Scientist: The target is a helix-turn-helix transcriptional regulator from Enterococcus cecorum: MNGYQKLKELRESKGLSIEEMAKLLGRTPKTYKRIEDGITLITGYNFLKRIKENFPDFDMNELYKS

The starting antibody Fv, numbered sequentially along each chain, is: VH: EVQLQQSGAELVKAGASVKLSCPASGLPLPLPIVHWVKQRPEQGLEWIGRILPIIDTAKFDPKFQGKATITADTSSNTAYLQLSSLTSEDTAVYYCARDPTSRFDYWGQGTTLTVSS VL: DIQMTQSSSSFSVSLGDRVTITCKATEDIKYYLAWYQQKPGSAPRLLISGASKLETGVPSRFSGSGSGKDYTLSITSLQTEDVATYYCQQDRSFPQTFGGGTKLEIK

Co-folded model of the target and the binder:
């Protein structure tokens, strides 16, 4: 399973739009969408930090799985 | 020692509004996602909605659109539920619960709301 | 919206019994399922998340299983403190929804 698929599932389960999730994670909507779709690999510290801050129990290891 | 210490019981007249509070302690800031759940006497659990305090964005089950408003104050680590145009159908216990990811791991003790005619 | 159905509203049980509580979703919820225990006068307590992950501090006699639309909570040796109402909840799709609850009562 694509690790970014888990991020998409999280967003959908919380009823968040692409725009809202992007705002939460400190990205533009376009960039977040490309990350969620697996087009752009993102390893920036602030993106990962914001995931951990907003979703403390999200398994960050899921982001490294392909 | 996470605690969601909800505000005390309320007795309110039909037609009025009420605002219930859910201050959190023992959590790092910012407060994660907070949900509100309704339980009428001898009934099951109904999900009302949730807020993400960081982006101040609340969403609701369609049944509660126009009835419920959810807000948060990140400086006091407190979530709020406001209910408007109260009727006897709103008499219930209201719980807040935090959601660190895909589970409601800590619940407040509940606030009993009684709506009188 | 995804609806959650618990087919039994109550069970009469005896101490030491194996009890199975079922929960059915209207759509595939891909293991995004939690179980809660609620005793009278108290808030719900999380038992199981992700369909089968036991929460810290929950006795090992509790277990969860299932896939797709069909999930179960099992108690393998019922104790007096397990008498409560049990709710399932999906977190696959907004809005979140609960099952109607299953109450355990001692015979």
């Amino acid at each position: 399973m694509n690790g970014y698929q888990k991020l998409k599932e999280l967003r959908e389960s919380k009823g968040l739009s692409i725009e809202e999730m992007a705002k939460l994670l400190g990205r533009t909507p376009k960039t977040y969408k490309r990350i969620e779709d697996g087009i752009t690999l993102i390893t920036g510290y602030n993106f990962l930090k914001r995931i951990k801050e907003n979703f403390p129990d999200f398994d960050m290891n899921e982001l490294y799985k392909s | 020692e996470v605690q969601l210490q909800q505000s005390g019981a309320e007795l309110v007249k039909a037609g009025a509004s009420v605002k219930l509070s859910c201050p959190a302690s023992g959590l790092p800031l910012p407060l994660p996602i907070v949900h509100w759940v309704k339980q009428r006497p001898e009934q099951g659990l109904e999900w009302i909605g949730r807020i993400l305090p960081i982006i101040d964005t609340a969403k609701f089950d369609p049944k509660f659109q126009g009835k419920a408003t959810i807000t948060a104050d990140t400086s006091s680590n407190t979530a709020y539920l406001q209910l408007s145009s109260l009727t006897s159908e709103d008499t219930a216990v209201y719980y807040c619960a935090r959601d660190p990811t895909s589970r409601f791991d800590y619940w407040g003790q509940g606030t009993t709301l009684t709506v009188s005619s | 919206d995804i609806q959650m159905t618990q087919s039994s509203s109550s069970f009469s049980v005896s101490l030491g019994d194996r009890v199975t509580i079922t929960c059915k979703a209207t759509e595939d919820i891909k293991y995004y399922l939690a179980w809660y225990q609620q005793k009278p006068g108290s808030a719900p307590r999380l038992l199981i998340s992700g369909a089968s992950k036991l929460e810290t501090g929950v006795p090992s006699r509790f277990s969860g299983s299932g896939s797709g639309k069909d999930y179960t909570l099992s108690i393998t040796s019922l104790q007096t403190e397990d008498v409560a109402t049990y709710y399932c909840q999906q977190d696959r799709s907004f809005p979140q929804t609960f099952g109607g609850g299953t109450k355990l009562e001692i015979k």

Colleague: Every structure and outcome here is computed, and none has experimental confirmation.

Scientist: In the first round, how does binding shift, if at all, with heavy L52D?

Colleague: It is predicted to shift sharply downward. Heavy Leu52, in CDR-H2, rests against the target's Leu16 and Leu24. With aspartate, no reliable binding arrangement emerges, plausibly because a charge pays heavily for leaving water to sit between two leucines.

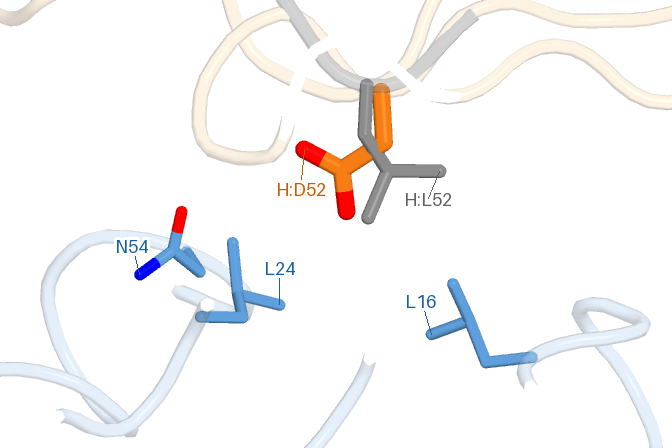
Heavy L52D is overlaid on the earlier pose near target Leu16, Leu24 and Asn54, with the old side chain gray, the new one orange and target residues blue. These views use one predicted model apiece and draw its polar contacts as dashes; the description keeps to bonds found in a majority of the models.

Scientist: Compare heavy D99L plus light Y32F with the working design. Which binds more tightly?

Colleague: The working design, by a wide predicted margin. Heavy Asp99 in CDR-H3 forms a salt bridge with target Lys14, while light Tyr32 in CDR-L1 lies against target Glu9 and hydrogen-bonds to it. Leucine has no charge and phenylalanine no hydroxyl. The variant cannot be placed confidently, and either loss could be responsible.

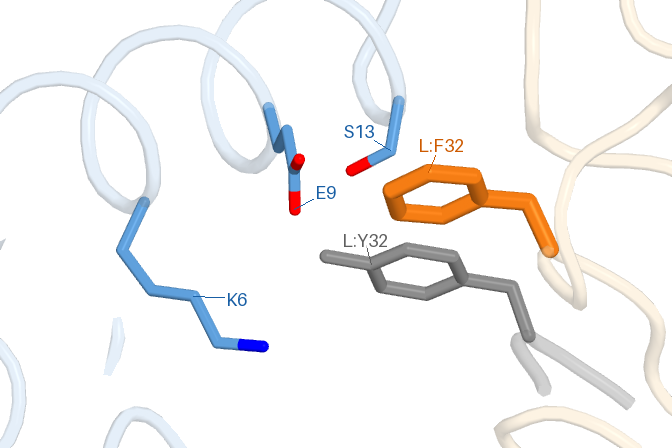
Light Y32F is shown with target Lys6, Glu9 and Ser13.

Scientist: Hypothetically, would light R92E make binding worse or better?

Colleague: Much worse, in the prediction. Light Arg92 in CDR-L3 pairs with target Glu12, and the glutamate variant finds no convincing pose. The likely cause is an acid facing a helix that already carries the target's Glu9 and Glu12.

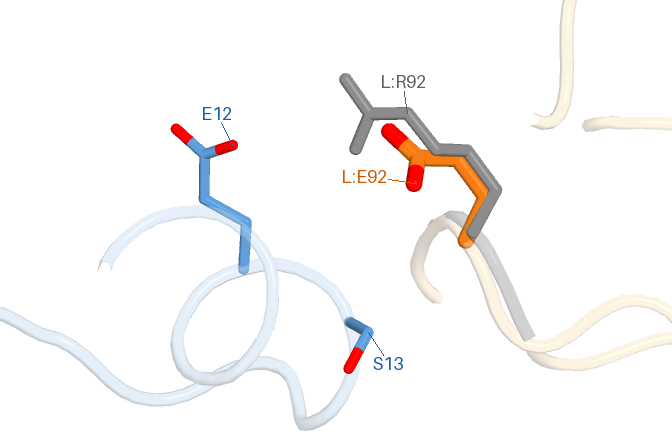
Light R92E is overlaid on the earlier pose beside target Glu12 and Ser13.

Scientist: In which direction does heavy T57S push binding?

Colleague: Upward, as modelled. Heavy Thr57 in CDR-H2 only grazes target Glu20, whereas serine hydrogen-bonds to it. Losing the methyl group may free the hydroxyl to turn toward the carboxylate. This becomes the working design.

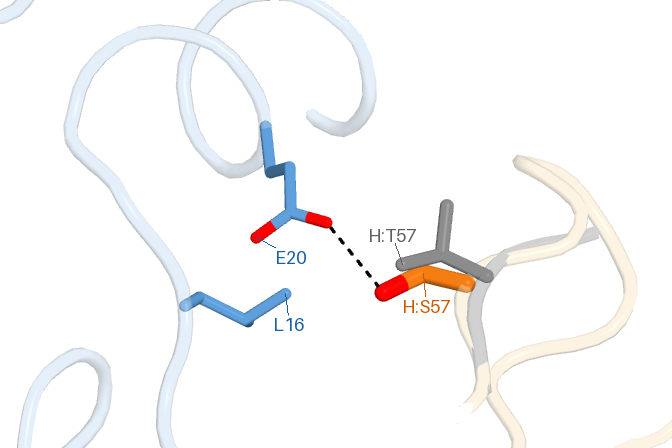
Heavy T57S is shown with target Leu16 and Glu20.

Scientist: Does binding shift with light Y32K and light R92N together?

Colleague: The prediction shows no real shift. Light Lys32 replaces the tyrosine's hydrogen bond and packing with a salt bridge to target Glu9. Light Asn92 gives up the bridge to target Glu12 and merely brushes Ser13, while light Phe94 gains contact with target Lys14. One charge pair may offset the other along this helix. Neither substitution is kept.

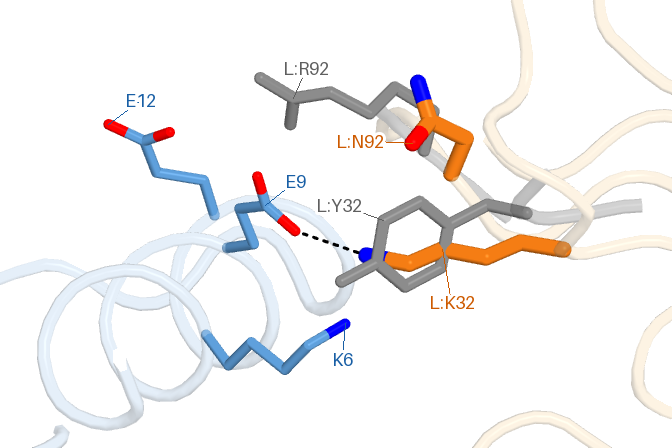
Light Y32K and R92N are shown with target Lys6, Glu9 and Glu12.

Scientist: Which binds more tightly, the light D91S variant or the working design?

Colleague: The working design is expected to. Light Asp91 in CDR-L3 is a second acidic partner for target Lys14, and serine leaves only a faint contact with target Ser13. Farther off, heavy Ile54 loses target Leu24, and heavy Thr101 loses its hydrogen bond to the backbone of target Phe55.

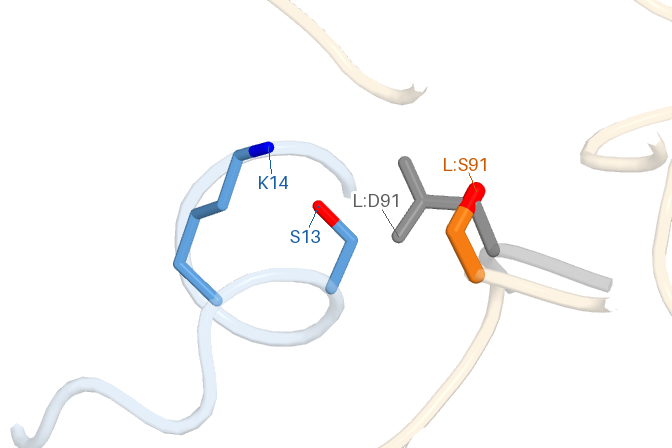
Light D91S is shown with target Ser13 and Lys14.

Scientist: Would light D91V be worse or better?

Colleague: Neither, by the prediction, so the aspartate stays. Valine also drops the bridge to target Lys14 and scarcely reaches Ser13, so losing that charge cannot by itself explain the serine result. The more distant contacts survive this time, though the local ones don't reveal why.

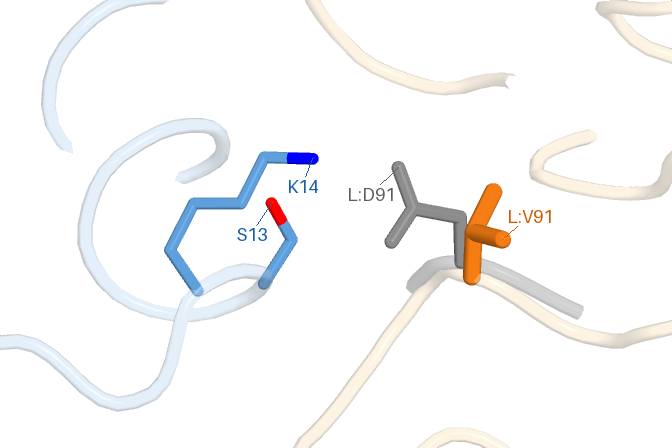
Light D91V is shown with target Ser13 and Lys14.

Scientist: Which way does heavy D99E push binding?

Colleague: Steeply downward, as computed. Glutamate keeps the salt bridge with target Lys14, and the backbone of heavy Thr101 gains a hydrogen bond to that lysine. But heavy Thr101 loses its bonds to the backbone of target Phe55 and Asp57, and heavy Ile33 loses target Phe55. I infer that the extra methylene unsettles the fit of CDR-H3 against that target loop, so length matters as well as charge.

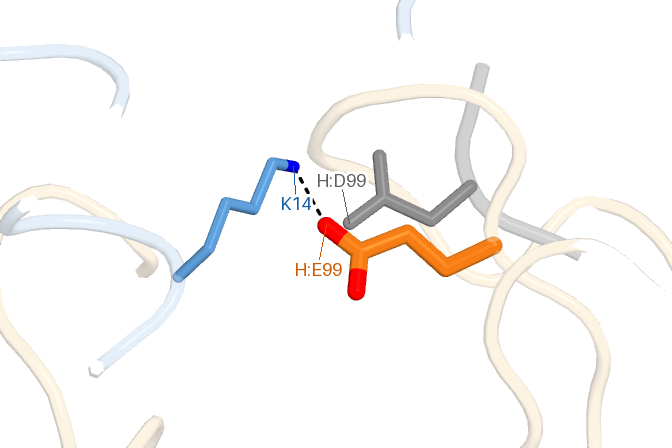
Heavy D99E is shown with target Lys14.

Scientist: How does binding shift with heavy K59Q plus light R92Y?

Colleague: It falls a long way in the prediction. Heavy Gln59 preserves the lysine's packing and backbone hydrogen bond at target Gly15, but not its salt bridge to target Glu20. Light Tyr92 loses the bridge to target Glu12 and just skims Ser13. Two target acids lose charged partners with no replacement, which may explain the drop, though I can't apportion it.

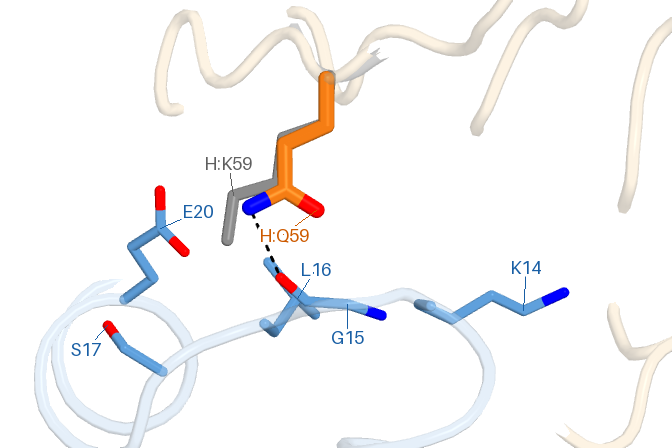
Heavy K59Q is shown with target Lys14, Gly15, Leu16, Ser17 and Glu20.

Scientist: Compare light S93Y with the working design. Which is tighter?

Colleague: The S93Y variant is predicted to be, and it becomes the working design. Serine and tyrosine alike make only a glancing contact with target Ser13. The gains come next door, where light Arg92 now leans on target Glu9 and light Phe94 on target Lys14. The tyrosine may act indirectly, by adjusting how CDR-L3 sits.

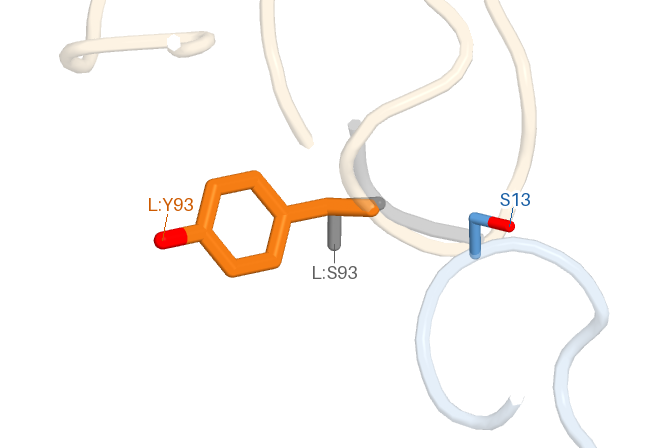
Light S93Y is shown with target Ser13.

Scientist: Would heavy P100I with heavy R103H make binding worse or better?

Colleague: Far worse, as modelled. Heavy Pro100 fits against target Pro56 and Asp57, and heavy Arg103 forms a salt bridge with that aspartate. Isoleucine and histidine hardly reach the target. Heavy Thr101 loses contacts with target Phe55 and Phe58, and light Asp91 loses its bridge to target Lys14. New contacts from heavy Arg50 to target Gly15 and light Tyr32 to target Ser13 don't compensate. Losing proline's rigidity, arginine's charge, or both could loosen CDR-H3.

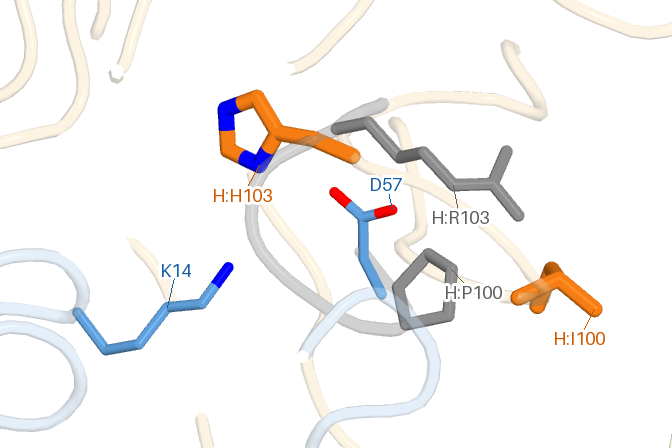
Heavy P100I and R103H are shown near target Lys14 and Asp57, with the old binder overlaid on the new pose.

Scientist: In which direction do heavy P100E and light Y93R together push binding?

Colleague: Strongly downward in the prediction, which yields no dependable pose. Heavy Pro100 lies against target Pro56 and Asp57, so glutamate would bring like charges together, whereas light Tyr93 has little direct contact to lose. That makes me suspect the glutamate, but this round doesn't isolate it.

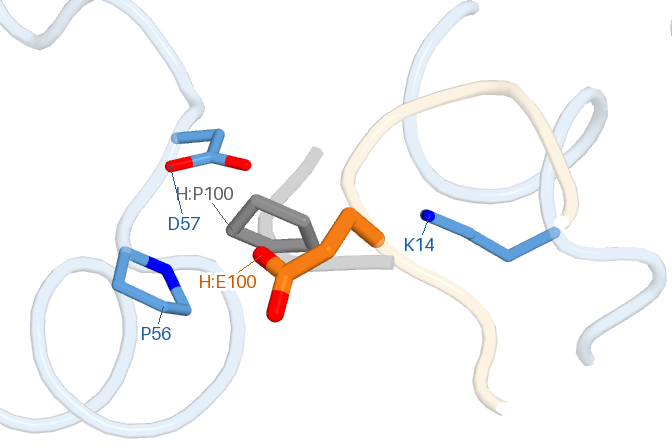
Heavy P100E is shown with target Lys14, Pro56 and Asp57.

Scientist: Is there a shift with heavy I55V plus heavy R103M?

Colleague: Yes, a predicted downward one. The shorter heavy Val55 keeps the isoleucine's contacts with target Lys23 and Leu24 but no longer reaches Glu20. Heavy Met103 lies against target Asp57 without arginine's salt bridge. Either loss may outweigh the new hydrogen bond from the backbone of heavy Thr101 to target Lys14.

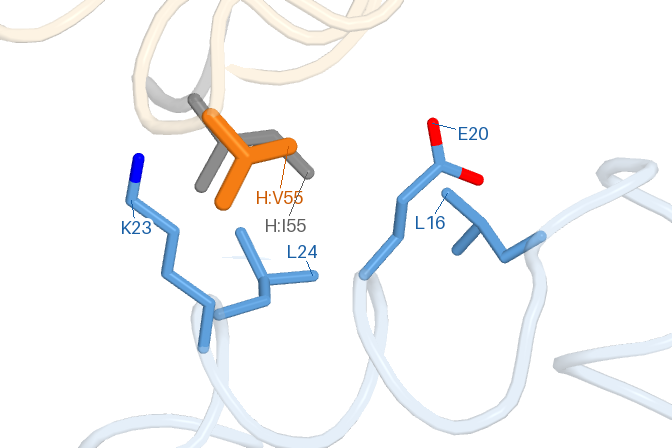
Heavy I55V is shown with target Leu16, Glu20, Lys23 and Leu24.

Scientist: Which binds more tightly, heavy I33F plus light F94L, or the working design?

Colleague: The variant, according to the prediction, and both substitutions carry forward. In CDR-H1, heavy Phe33 keeps the isoleucine's contacts with target Lys14 and Phe55 and adds Leu16. Light Leu94 covers target Lys14 and Gly15 as the phenylalanine does. Heavy Arg50 gains a backbone hydrogen bond to target Gly15, and light Tyr32 settles against target Ser13. In exchange, heavy Leu52, Pro100 and Thr101 let go of target Leu16, Asp57 and Phe55, respectively. The larger ring may fill the nonpolar patch better, but the credit belongs to the pair.

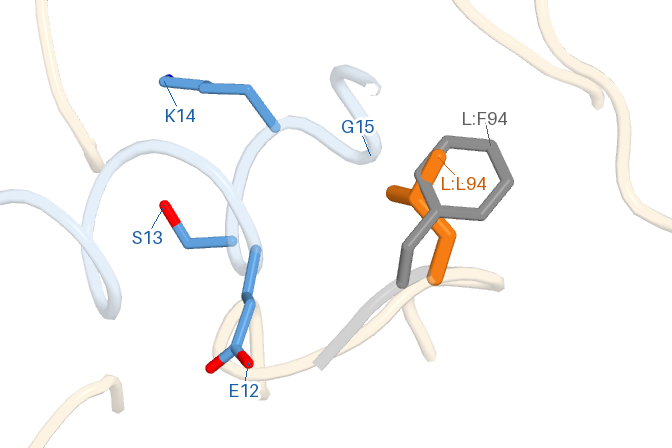
Light F94L is shown with target Glu12, Ser13, Lys14 and Gly15.

Scientist: Would heavy S102R with light L94R be worse or better?

Colleague: Predicted binding is much worse. Heavy Ser102 scarcely meets target Ser13 and Lys14, while arginine hydrogen-bonds to the backbone of target Glu12 and lies against Gly15. But light Arg94 loses the leucine's close fit over target Lys14 and Gly15. Heavy Lys59 also loses its bond to target Gly15, heavy Thr101 its contact with target Phe58, and light Tyr32 its packing against target Glu9. Two long, positive side chains may crowd this turn, close to the target's own lysine.

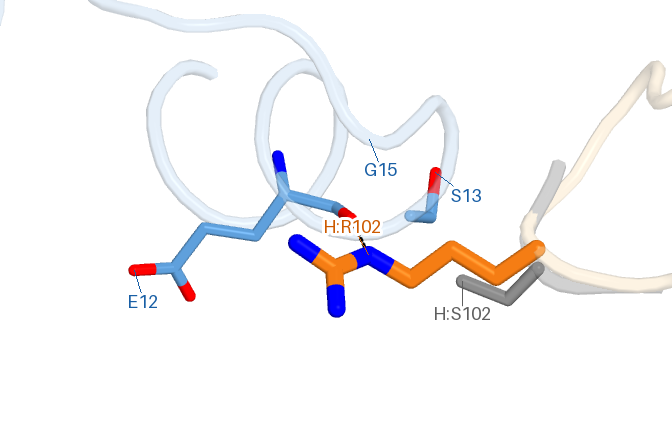
Heavy S102R is shown near target Glu12, Ser13 and Gly15, with the old binder overlaid on the new pose.

Scientist: Which way does light Y93R alone push binding?

Colleague: Nowhere much, as computed, so the tyrosine stays. It now grazes target Glu12, and arginine grazes target Ser13 instead. Packing is lost between heavy Phe33 and target Phe55, heavy Thr101 and target Phe58, and light Tyr32 and target Glu9, without evident cost. This tolerance supports suspecting heavy P100E in the earlier pair, although the working design has changed since.

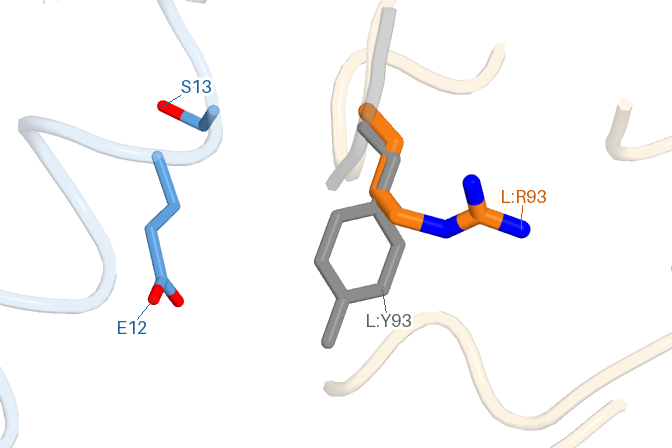
Light Y93R is shown with target Glu12 and Ser13.

Scientist: Which design comes out best overall?

Colleague: The one carrying heavy I33F and T57S with light S93Y and F94L. It has a confidently modelled interface and is predicted to bind far better than the start: VH: EVQLQQSGAELVKAGASVKLSCPASGLPLPLPFVHWVKQRPEQGLEWIGRILPIIDSAKFDPKFQGKATITADTSSNTAYLQLSSLTSEDTAVYYCARDPTSRFDYWGQGTTLTVSS VL: DIQMTQSSSSFSVSLGDRVTITCKATEDIKYYLAWYQQKPGSAPRLLISGASKLETGVPSRFSGSGSGKDYTLSITSLQTEDVATYYCQQDRYLPQTFGGGTKLEIK

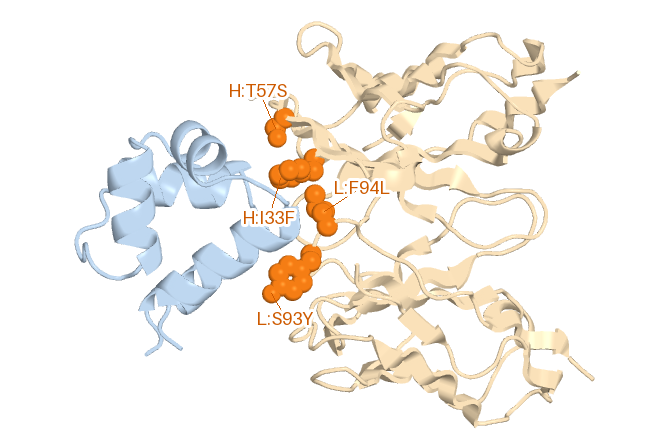
The final complex is shown with the target pale blue, the binder pale orange and side chains that differ from the start as orange spheres.

Scientist: So what does this target want from a binder?

Colleague: The predictions favor nonpolar side chains over the target's Leu16, Leu24 and Phe55, supplied by heavy Phe33 and Leu52, with heavy Ile55 alongside. Target Lys14 suits a short acid at heavy 99, while the acid at light 91 can give way to valine, though serine fares worse. Light Leu94 covers the turn at target Gly15, and heavy Arg50 and Lys59 bond to its backbone.

The target's acids favor positive or hydrogen-bonding partners: light Lys30, Tyr32 and Arg92 for Glu9 and Glu12, heavy Ser57 and Lys59 for Glu20, and heavy Arg103 for Asp57. Heavy Pro100 and Thr101 fit the target loop from Pro56 to Phe58, and light 93 accepts tyrosine or arginine.

The predictions argue against an acid at heavy 52 or light 92, and against a longer one at heavy 99. On the weaker evidence of paired substitutions, they also discourage replacing heavy Pro100 or Arg103, removing salt bridges without compensation, and crowding arginines around target Gly15.